# A nanobody against an HPF/RaiA family protein

A phenylalanine on one of the target's strands was the most distinctive residue of this site, an aromatic ring among many polar side chains. The target was an HPF/RaiA family ribosome-associated protein from Uliginosibacterium sp., and the binder was a nanobody (VHH). All structures and changes in binding were computed, not measured.

Target sequence, possibly a single domain: MRTIIHSKDLEVDDVLREHIERRTLMSFSRLGERISRIEIFLSDLNGPRGGVDKHCKIEVHLTNLPLAVLDDLDSDVIRLVDRALARTTRLVSKRLERAQQVHRHRFSAEARFA

Starting nanobody: QVQLQESGGGLVQAGGSLRLSCTASGRTSSISIMGWFRQAPGKEREFVATVDVDEDYTDYADSVKGRFTISRDNAKNTVYLQMNSLKPEDTAVYYCAAVARGSYLPYNYKVYWGQGTQVTVSS

Modelled complex:
């Protein structure tokens, strides 16, 4: 499982990079065989009022399933990343569970008619 | 092409309650998350609360946990912020925000902001 971190108008120093990589590993290690790569896009947005808004998009490339994509927004980059990863883990886990159930159902039905 | 309209702000005594509303109009099916930010005089805008429009998932800034509750009514494209046990430090302009669903293109996202509603908590 590869993790790729992209940034725009936001510095990803060593501390932030280590945090993201550690949290990503903790969040997805049990699902790693089903995940080909994770891409994390961080950017610093200036809202219409000139705030310090940060955006995070997470793309999870899954084996034989559609791309999982999730967006989040926060003023604190650590909270943003932690929440976006937690939400993405839930999304991916649900998709993998649904895919396993569908696969088992089709396989059982085919064996019954063989 | 999403417009956000806040309402429900006002003046309240410390310990009181207010309920903010944010109604989205336009291409609302593109929205994946809605939430609230606030900006006090002389301070940076800060996150308050968020709700995922597809999942029953919410999150809060530490300063408001246990006092504020975010909820949504998808039929009305409306998000609510119930603010209880209000403190003078909650005084701010509260902004609604909405984030569009992601796409495959890098940094291809859209964030929409309301014009804000004033909340003033007197001691």
């Amino acid at each position: 499982m590869r993790t790729i971190i992209h940034s725009k108008d936001l510095e990803v120093d060593d501390v932030l990079r280590e945090h993201i990589e550690r949290r990503t590993l903790m969040s997805f290690s049990r699902l790693g065989e089903r995940i080909s790569r994770i891409e994390i896009f961080l950017s610093d947005l200036n809202g219409p009022r000139g705030g310090v808004d940060k955006h995070c998009k997470i793309e999870v490339h899954l084996t034989n399933l559609p791309l999982a994509v999730l967006d989040d927004l926060d003023s604190d980059v650590i909270r943003l990343v932690d929440r976006a990863l937690a939400r993405t883990t839930r999304l991916v886990s649900k998709r993998l569970e649904r895919a396993q159930q569908v696969h088992r159902h089709r396989f059982s039905a085919e064996a019954r008619f063989a | 092409q999403v417009q956000l309209q806040e309402s429900g702000g006002g003046l309240v005594q410390a310990g009181g309650s207010l309920r903010l509303s944010c109604t989205a109009s336009g291409r609302t099916s593109s929205i994946s998350i809605m939430g609230w930010f606030r900006q006090a005089p002389g301070k940076e805008r800060e996150f308050v609360a968020t709700v995922d429009v597809d999942e029953d998932y919410t999150d809060y800034a530490d300063s408001v946990k246990g006092r504020f509750t975010i909820s949504r009514d998808n039929a009305k494209n409306t998000v609510y912020l119930q603010m209880n046990s209000l403190k003078p430090e909650d005084t701010a302009v509260y902004y609604c925000a909405a984030v569009a669903r992601g796409s495959y293109l890098p940094y291809n996202y859209k964030v929409y902001w309301g014009q804000g509603t004033q909340v003033t908590v007197s001691s």

Residues are numbered sequentially along each chain, not by an antibody scheme. Each design was made from, and compared with, the best design up to that point, called the baseline.

## CDR3 on the strands, CDR2 on the helix

The first substitution was Y to F at position 107, in CDR3. The tyrosine had rested against the target's S7, K8, F41 and S43 and hydrogen-bonded to the S7 backbone. Following this substitution, the complex showed improved predicted binding, and the design became the baseline. F107 lost the hydrogen bond but kept those neighbours and added the target's H6. The ring probably mattered more than the hydroxyl, which is costly to take out of water.

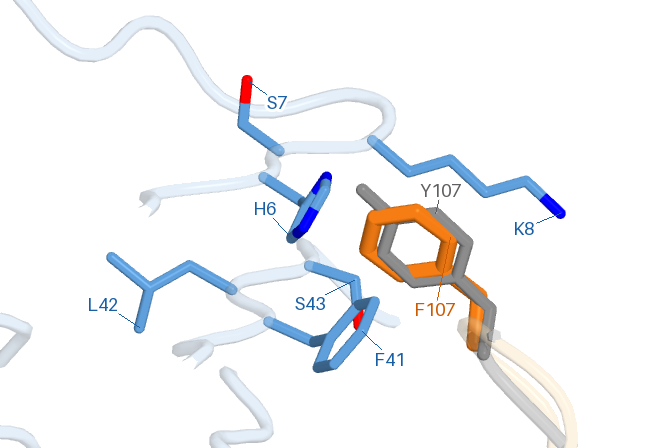
Y to F at binder position 107 near the target's H6, K8 and F41, with the old side chain gray, the new one orange and target residues blue. Each close-up shows one of several predicted models, with close polar atoms joined by dashes; the text goes by what most predictions agree on, which may be fewer bonds.

Next came Y to I at position 57, in CDR2, where the tyrosine had lain along R83, A86, R87 and R90 of the target's helix. Predicted binding was higher, and I57 was carried forward. It touched the target's R87, R90 and L91, and the pose shifted. Binder I33 gained contact with the target's D71, while binder R45 lost its salt bridge to the target's D53. Isoleucine may suit the leucine and the nonpolar stems of the arginines, though the shift made a purely local explanation uncertain.

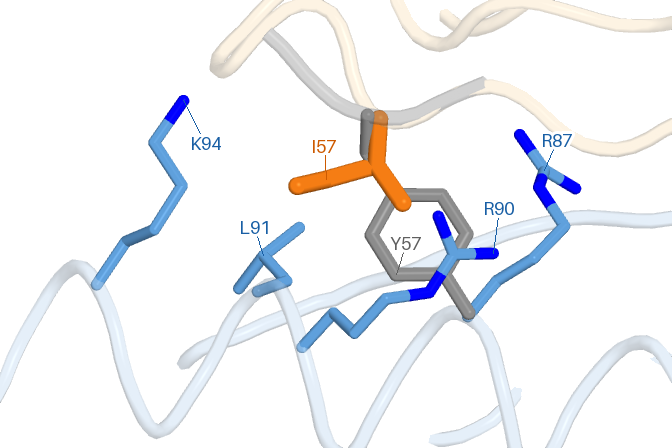
Y to I at position 57 beside the target's R87, R90 and L91, with the old binder laid onto the new pose.

K to Y at position 110 replaced a CDR3 lysine that had no steady contact with the target. With this substitution, the binder was predicted to bind far less avidly. No reliable pose emerged, and the contacts did not explain why. An effect on the shape of CDR3 was one possibility.

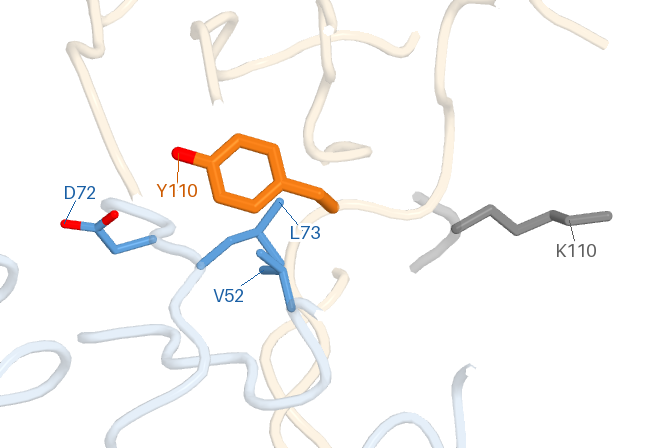
K to Y at position 110, laid onto the earlier pose, with the target's V52, D72 and L73.

I to V at position 57 trimmed the side chain that lay against the target's R87, R90 and L91. The modelled complex showed greatly impaired binding, so isoleucine stayed. Valine touched the same residues, leaving the contacts no help in explaining the drop. With one carbon fewer, it may have filled the space less snugly.

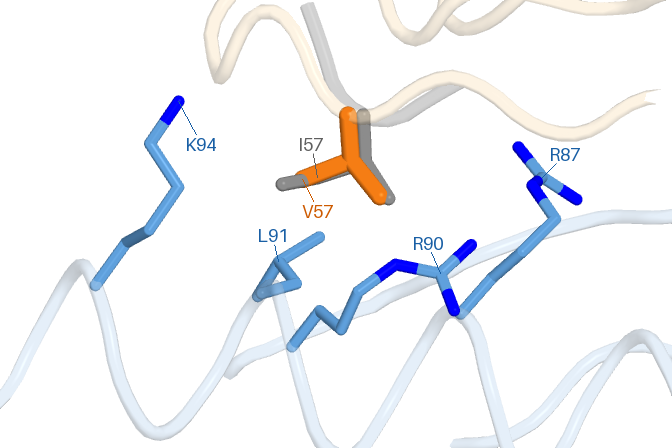
I to V at position 57 beside the target's R87, R90 and L91.

F to S at position 107 removed the ring that sat among the target's H6, S7, K8, F41 and S43. Predicted binding was much lower, and the design was set aside. It had no dependable pose, presumably because a small polar side chain could not cover the same surface.

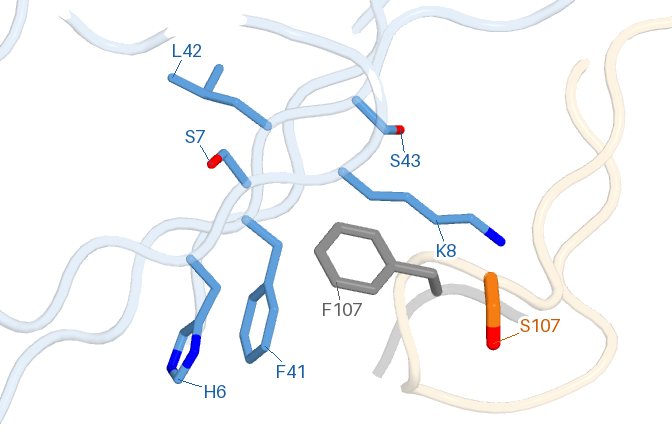
F to S at position 107 near the target's H6, K8 and F41.

I to D at position 57 put a negative charge where isoleucine had met the target's R87, R90 and L91. The binder was expected to bind much less avidly, and the baseline stood. D57 formed a salt bridge with R90 but no longer touched R87 or L91, and binder E55 lost its backbone hydrogen bond with the target's K94. An exposed charge pair was apparently a poor trade for nonpolar packing.

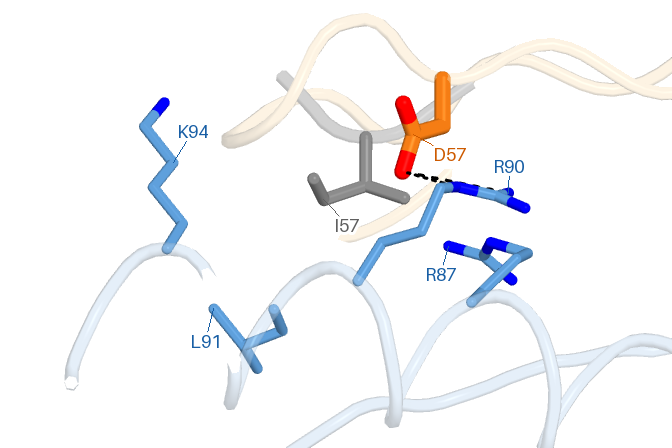
I to D at position 57 beside the target's R87, R90 and L91.

## CDR3 between D71 and F41

V to I at position 99 enlarged a CDR3 residue that touched the target's H55, D71 and L73. The complex showed essentially unchanged predicted binding, and valine was retained. I99 kept H55 and D71 and exchanged L73 for D72, while binder I33 lost its own contact with D72. The extra carbon seemed to redistribute the packing with little net effect.

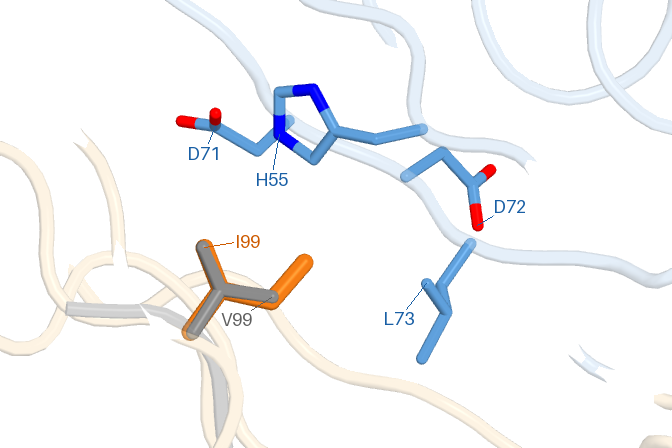
V to I at position 99 among the target's H55, D71, D72 and L73.

F to D at position 107 placed an acid where the ring had met the target's F41, K8 and their neighbours. Computed binding was far lower, so F107 remained. The variant could not be placed on the target with confidence. Any attraction to K8 probably fell short of repaying the loss of the ring.

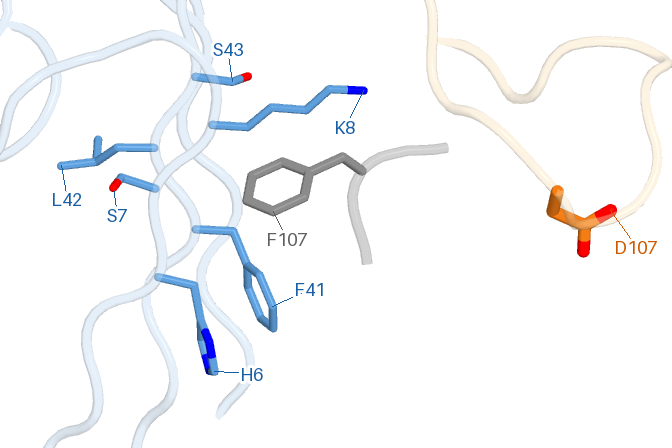
F to D at position 107, laid onto the earlier pose, near the target's H6, K8 and F41.

F to I at position 107 kept a nonpolar side chain at that same patch around the target's F41. With isoleucine, the binder was predicted to bind far less avidly, and the substitution was dropped. The pose was again uncertain. Together with the serine and aspartate designs, this suggested that the patch needed a broad, flat ring, and that hydrophobicity alone was not enough.

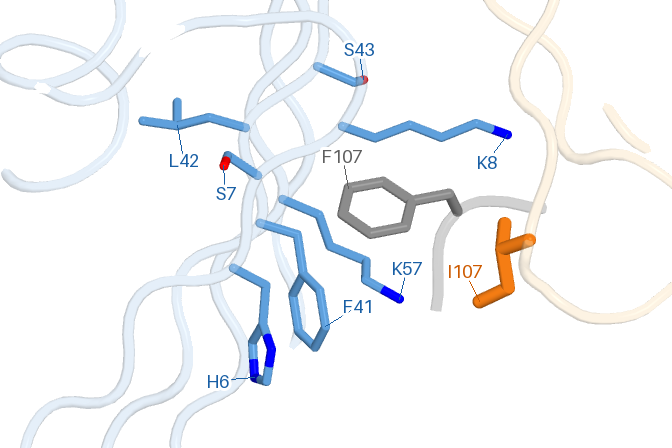
F to I at position 107 near the target's H6, K8, F41 and K57.

## Around the target's R87 and D71

D to E at position 59 lengthened a CDR2 acid that rested on the target's R83 and R87. Predicted binding was severely impaired, and aspartate stayed. E59 kept both contacts and added a salt bridge to R90, but binder I33 lost the target's D72 and binder V99 lost the target's H55. The longer side chain may have nudged the binder away from the strands, although these changes hardly accounted for so large a drop.

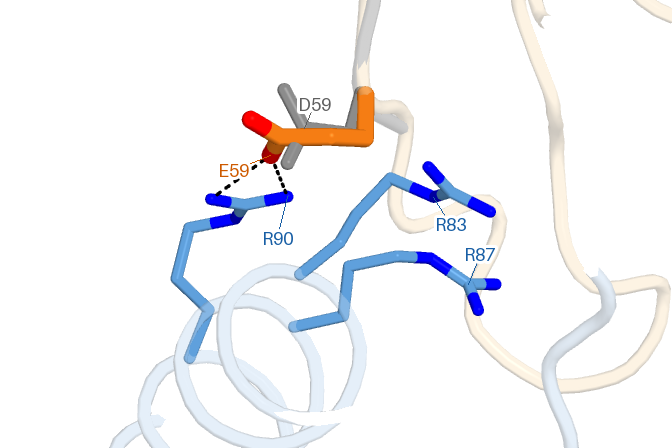
D to E at position 59 beside the target's R83, R87 and R90.

Y to N at position 109 replaced a CDR3 tyrosine that lay against the target's L45 and H55 and, in this baseline's model, hydrogen-bonded to S43. Modelled binding was much lower, so Y109 was kept. N109 still touched H55 and made a hydrogen bond to the target's D71, but it reached neither L45 nor S43. The new bond probably could not replace the ring's coverage of the leucine.

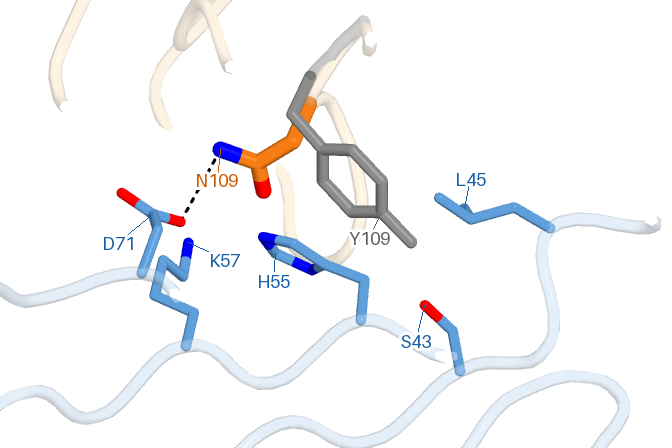
Y to N at position 109 among the target's S43, L45, H55 and D71.

S to T at position 32 added a methyl group to a CDR1 residue that hydrogen-bonded to the target's D71. The binder was predicted to bind more avidly, and this design became the baseline. T32 kept the hydrogen bond. Elsewhere, binder E55 gained a salt bridge to the target's K94, binder I57 reached the target's L70, and binder Y109 met the target's K57, while binder V99 and R101 gave up some packing. The branched side chain may have steadied CDR1 and slightly reseated the binder, since its own contacts did not explain the gain.

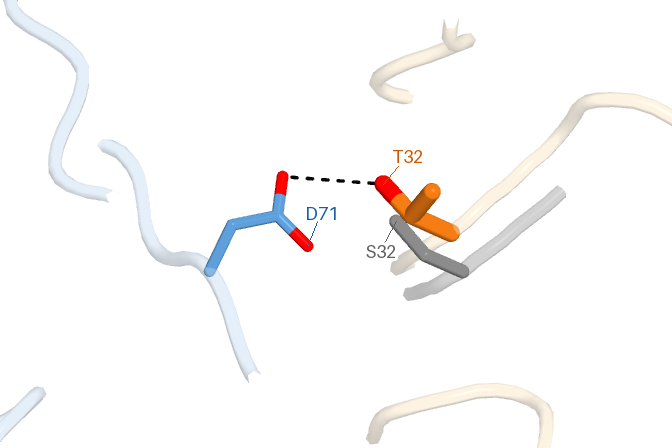
S to T at position 32 beside the target's D71.

## The target's L45, L73 and F41

V to N at position 111 put an amide where a CDR3 valine had nestled against the target's L45 and L73. The complex showed sharply impaired predicted binding, and valine was retained. No convincing pose was found. Leucine side chains offer an amide no hydrogen-bonding partner, which likely made it costly to bury there.

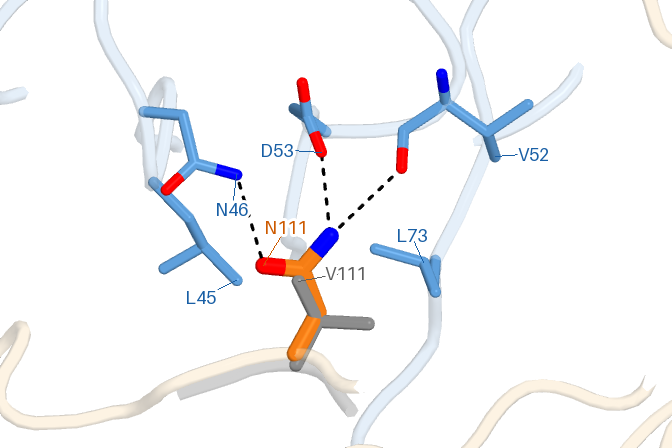
V to N at position 111 near the target's L45, V52 and L73.

F to S at position 107 was then repeated on the baseline carrying T32, in which the ring still touched the target's H6, S7, K8, F41 and S43. Predicted binding was far lower, and the baseline held. Once more there was no trustworthy pose, suggesting that the gain from T32 could not make up for the missing ring.

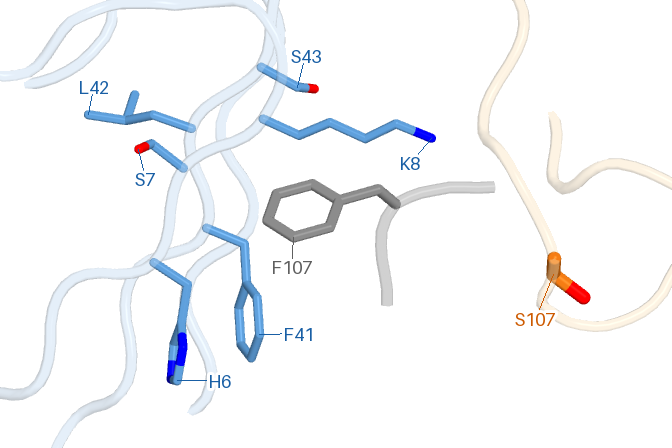
F to S at position 107, laid onto the earlier pose, near the target's H6, K8 and F41.

## CDR2 beside the target's L70

I to N at position 57 replaced a residue that now touched the target's L70, R87, R90 and L91 and made a backbone hydrogen bond with R87. The binder was expected to bind less avidly, so I57 stayed. N57 hydrogen-bonded to R90 and to the R87 backbone but gave up the nonpolar packing. Binder D52 gained a salt bridge to R87, while binder E55 lost those to the target's K94 and R98. As with aspartate, new polar bonds seemed unable to replace a close nonpolar fit.

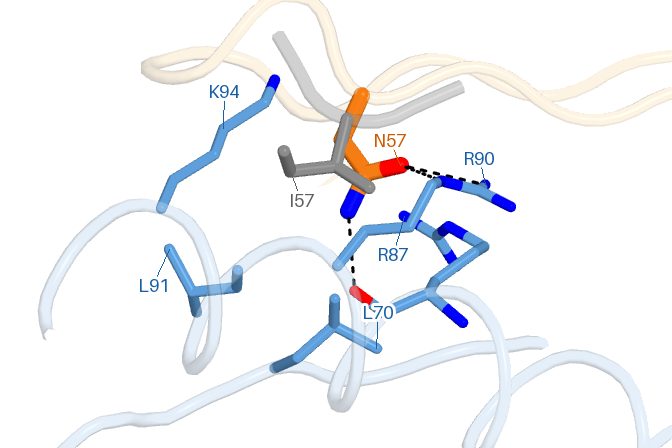
I to N at position 57 among the target's L70, R87, R90 and L91.

D to E at position 52 extended a CDR2 acid that only grazed the target's L70 and R87. Computed binding was greatly impaired, and aspartate was kept. The variant had no reliable pose, a result those faint contacts did not explain. The longer side chain may have crowded the interface or disturbed the CDR2 turn.

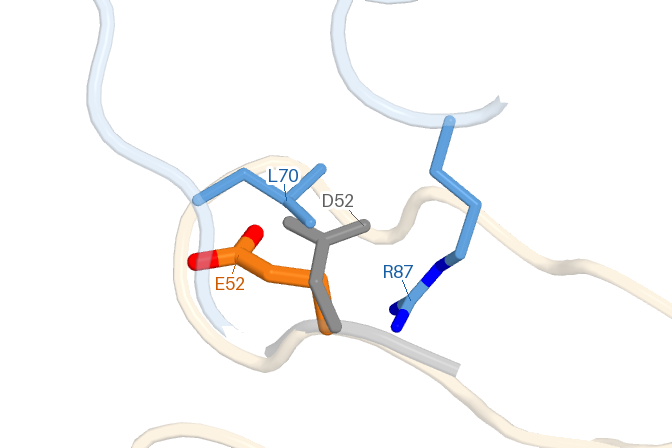
D to E at position 52 near the target's L70 and R87.

## The interface as a whole

The best design combined Y to F at position 107, Y to I at position 57 and S to T at position 32. Its predicted binding was far better than that of the starting nanobody, and its interface was modelled with confidence.

Final nanobody: QVQLQESGGGLVQAGGSLRLSCTASGRTSSITIMGWFRQAPGKEREFVATVDVDEDITDYADSVKGRFTISRDNAKNTVYLQMNSLKPEDTAVYYCAAVARGSYLPFNYKVYWGQGTQVTVSS

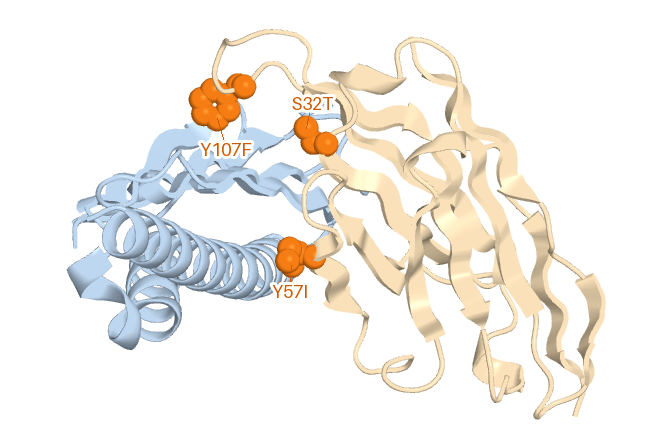
The whole final complex, with the target pale blue, the binder pale orange and the side chains that differ from the start as orange spheres.

On the strand side, the predictions favored an aromatic ring at binder position 107, with phenylalanine ahead of tyrosine, against the target's H6, K8 and F41. They also favored tyrosine over asparagine at 109, against the target's L45 and H55, and valine over asparagine at 111, against its L45 and L73. Threonine was preferred to serine at 32, bonded to the target's D71, while position 99 accepted valine or isoleucine.

On the helix side, they favored isoleucine at binder position 57, fitted among the target's L70, R87, R90 and L91, over every other residue tried there. Binder E55 paired with the target's K94, R95 and R98 in the final model, though it was never varied.

The predictions argued against removing the ring at 107, putting polar side chains against the target's leucines, lengthening the aspartates at 52 and 59, and replacing K110 with tyrosine. Although the helix was rich in arginine, a new salt bridge to R90 twice accompanied much weaker predicted binding, so close fit appeared to count for more than added charge pairs.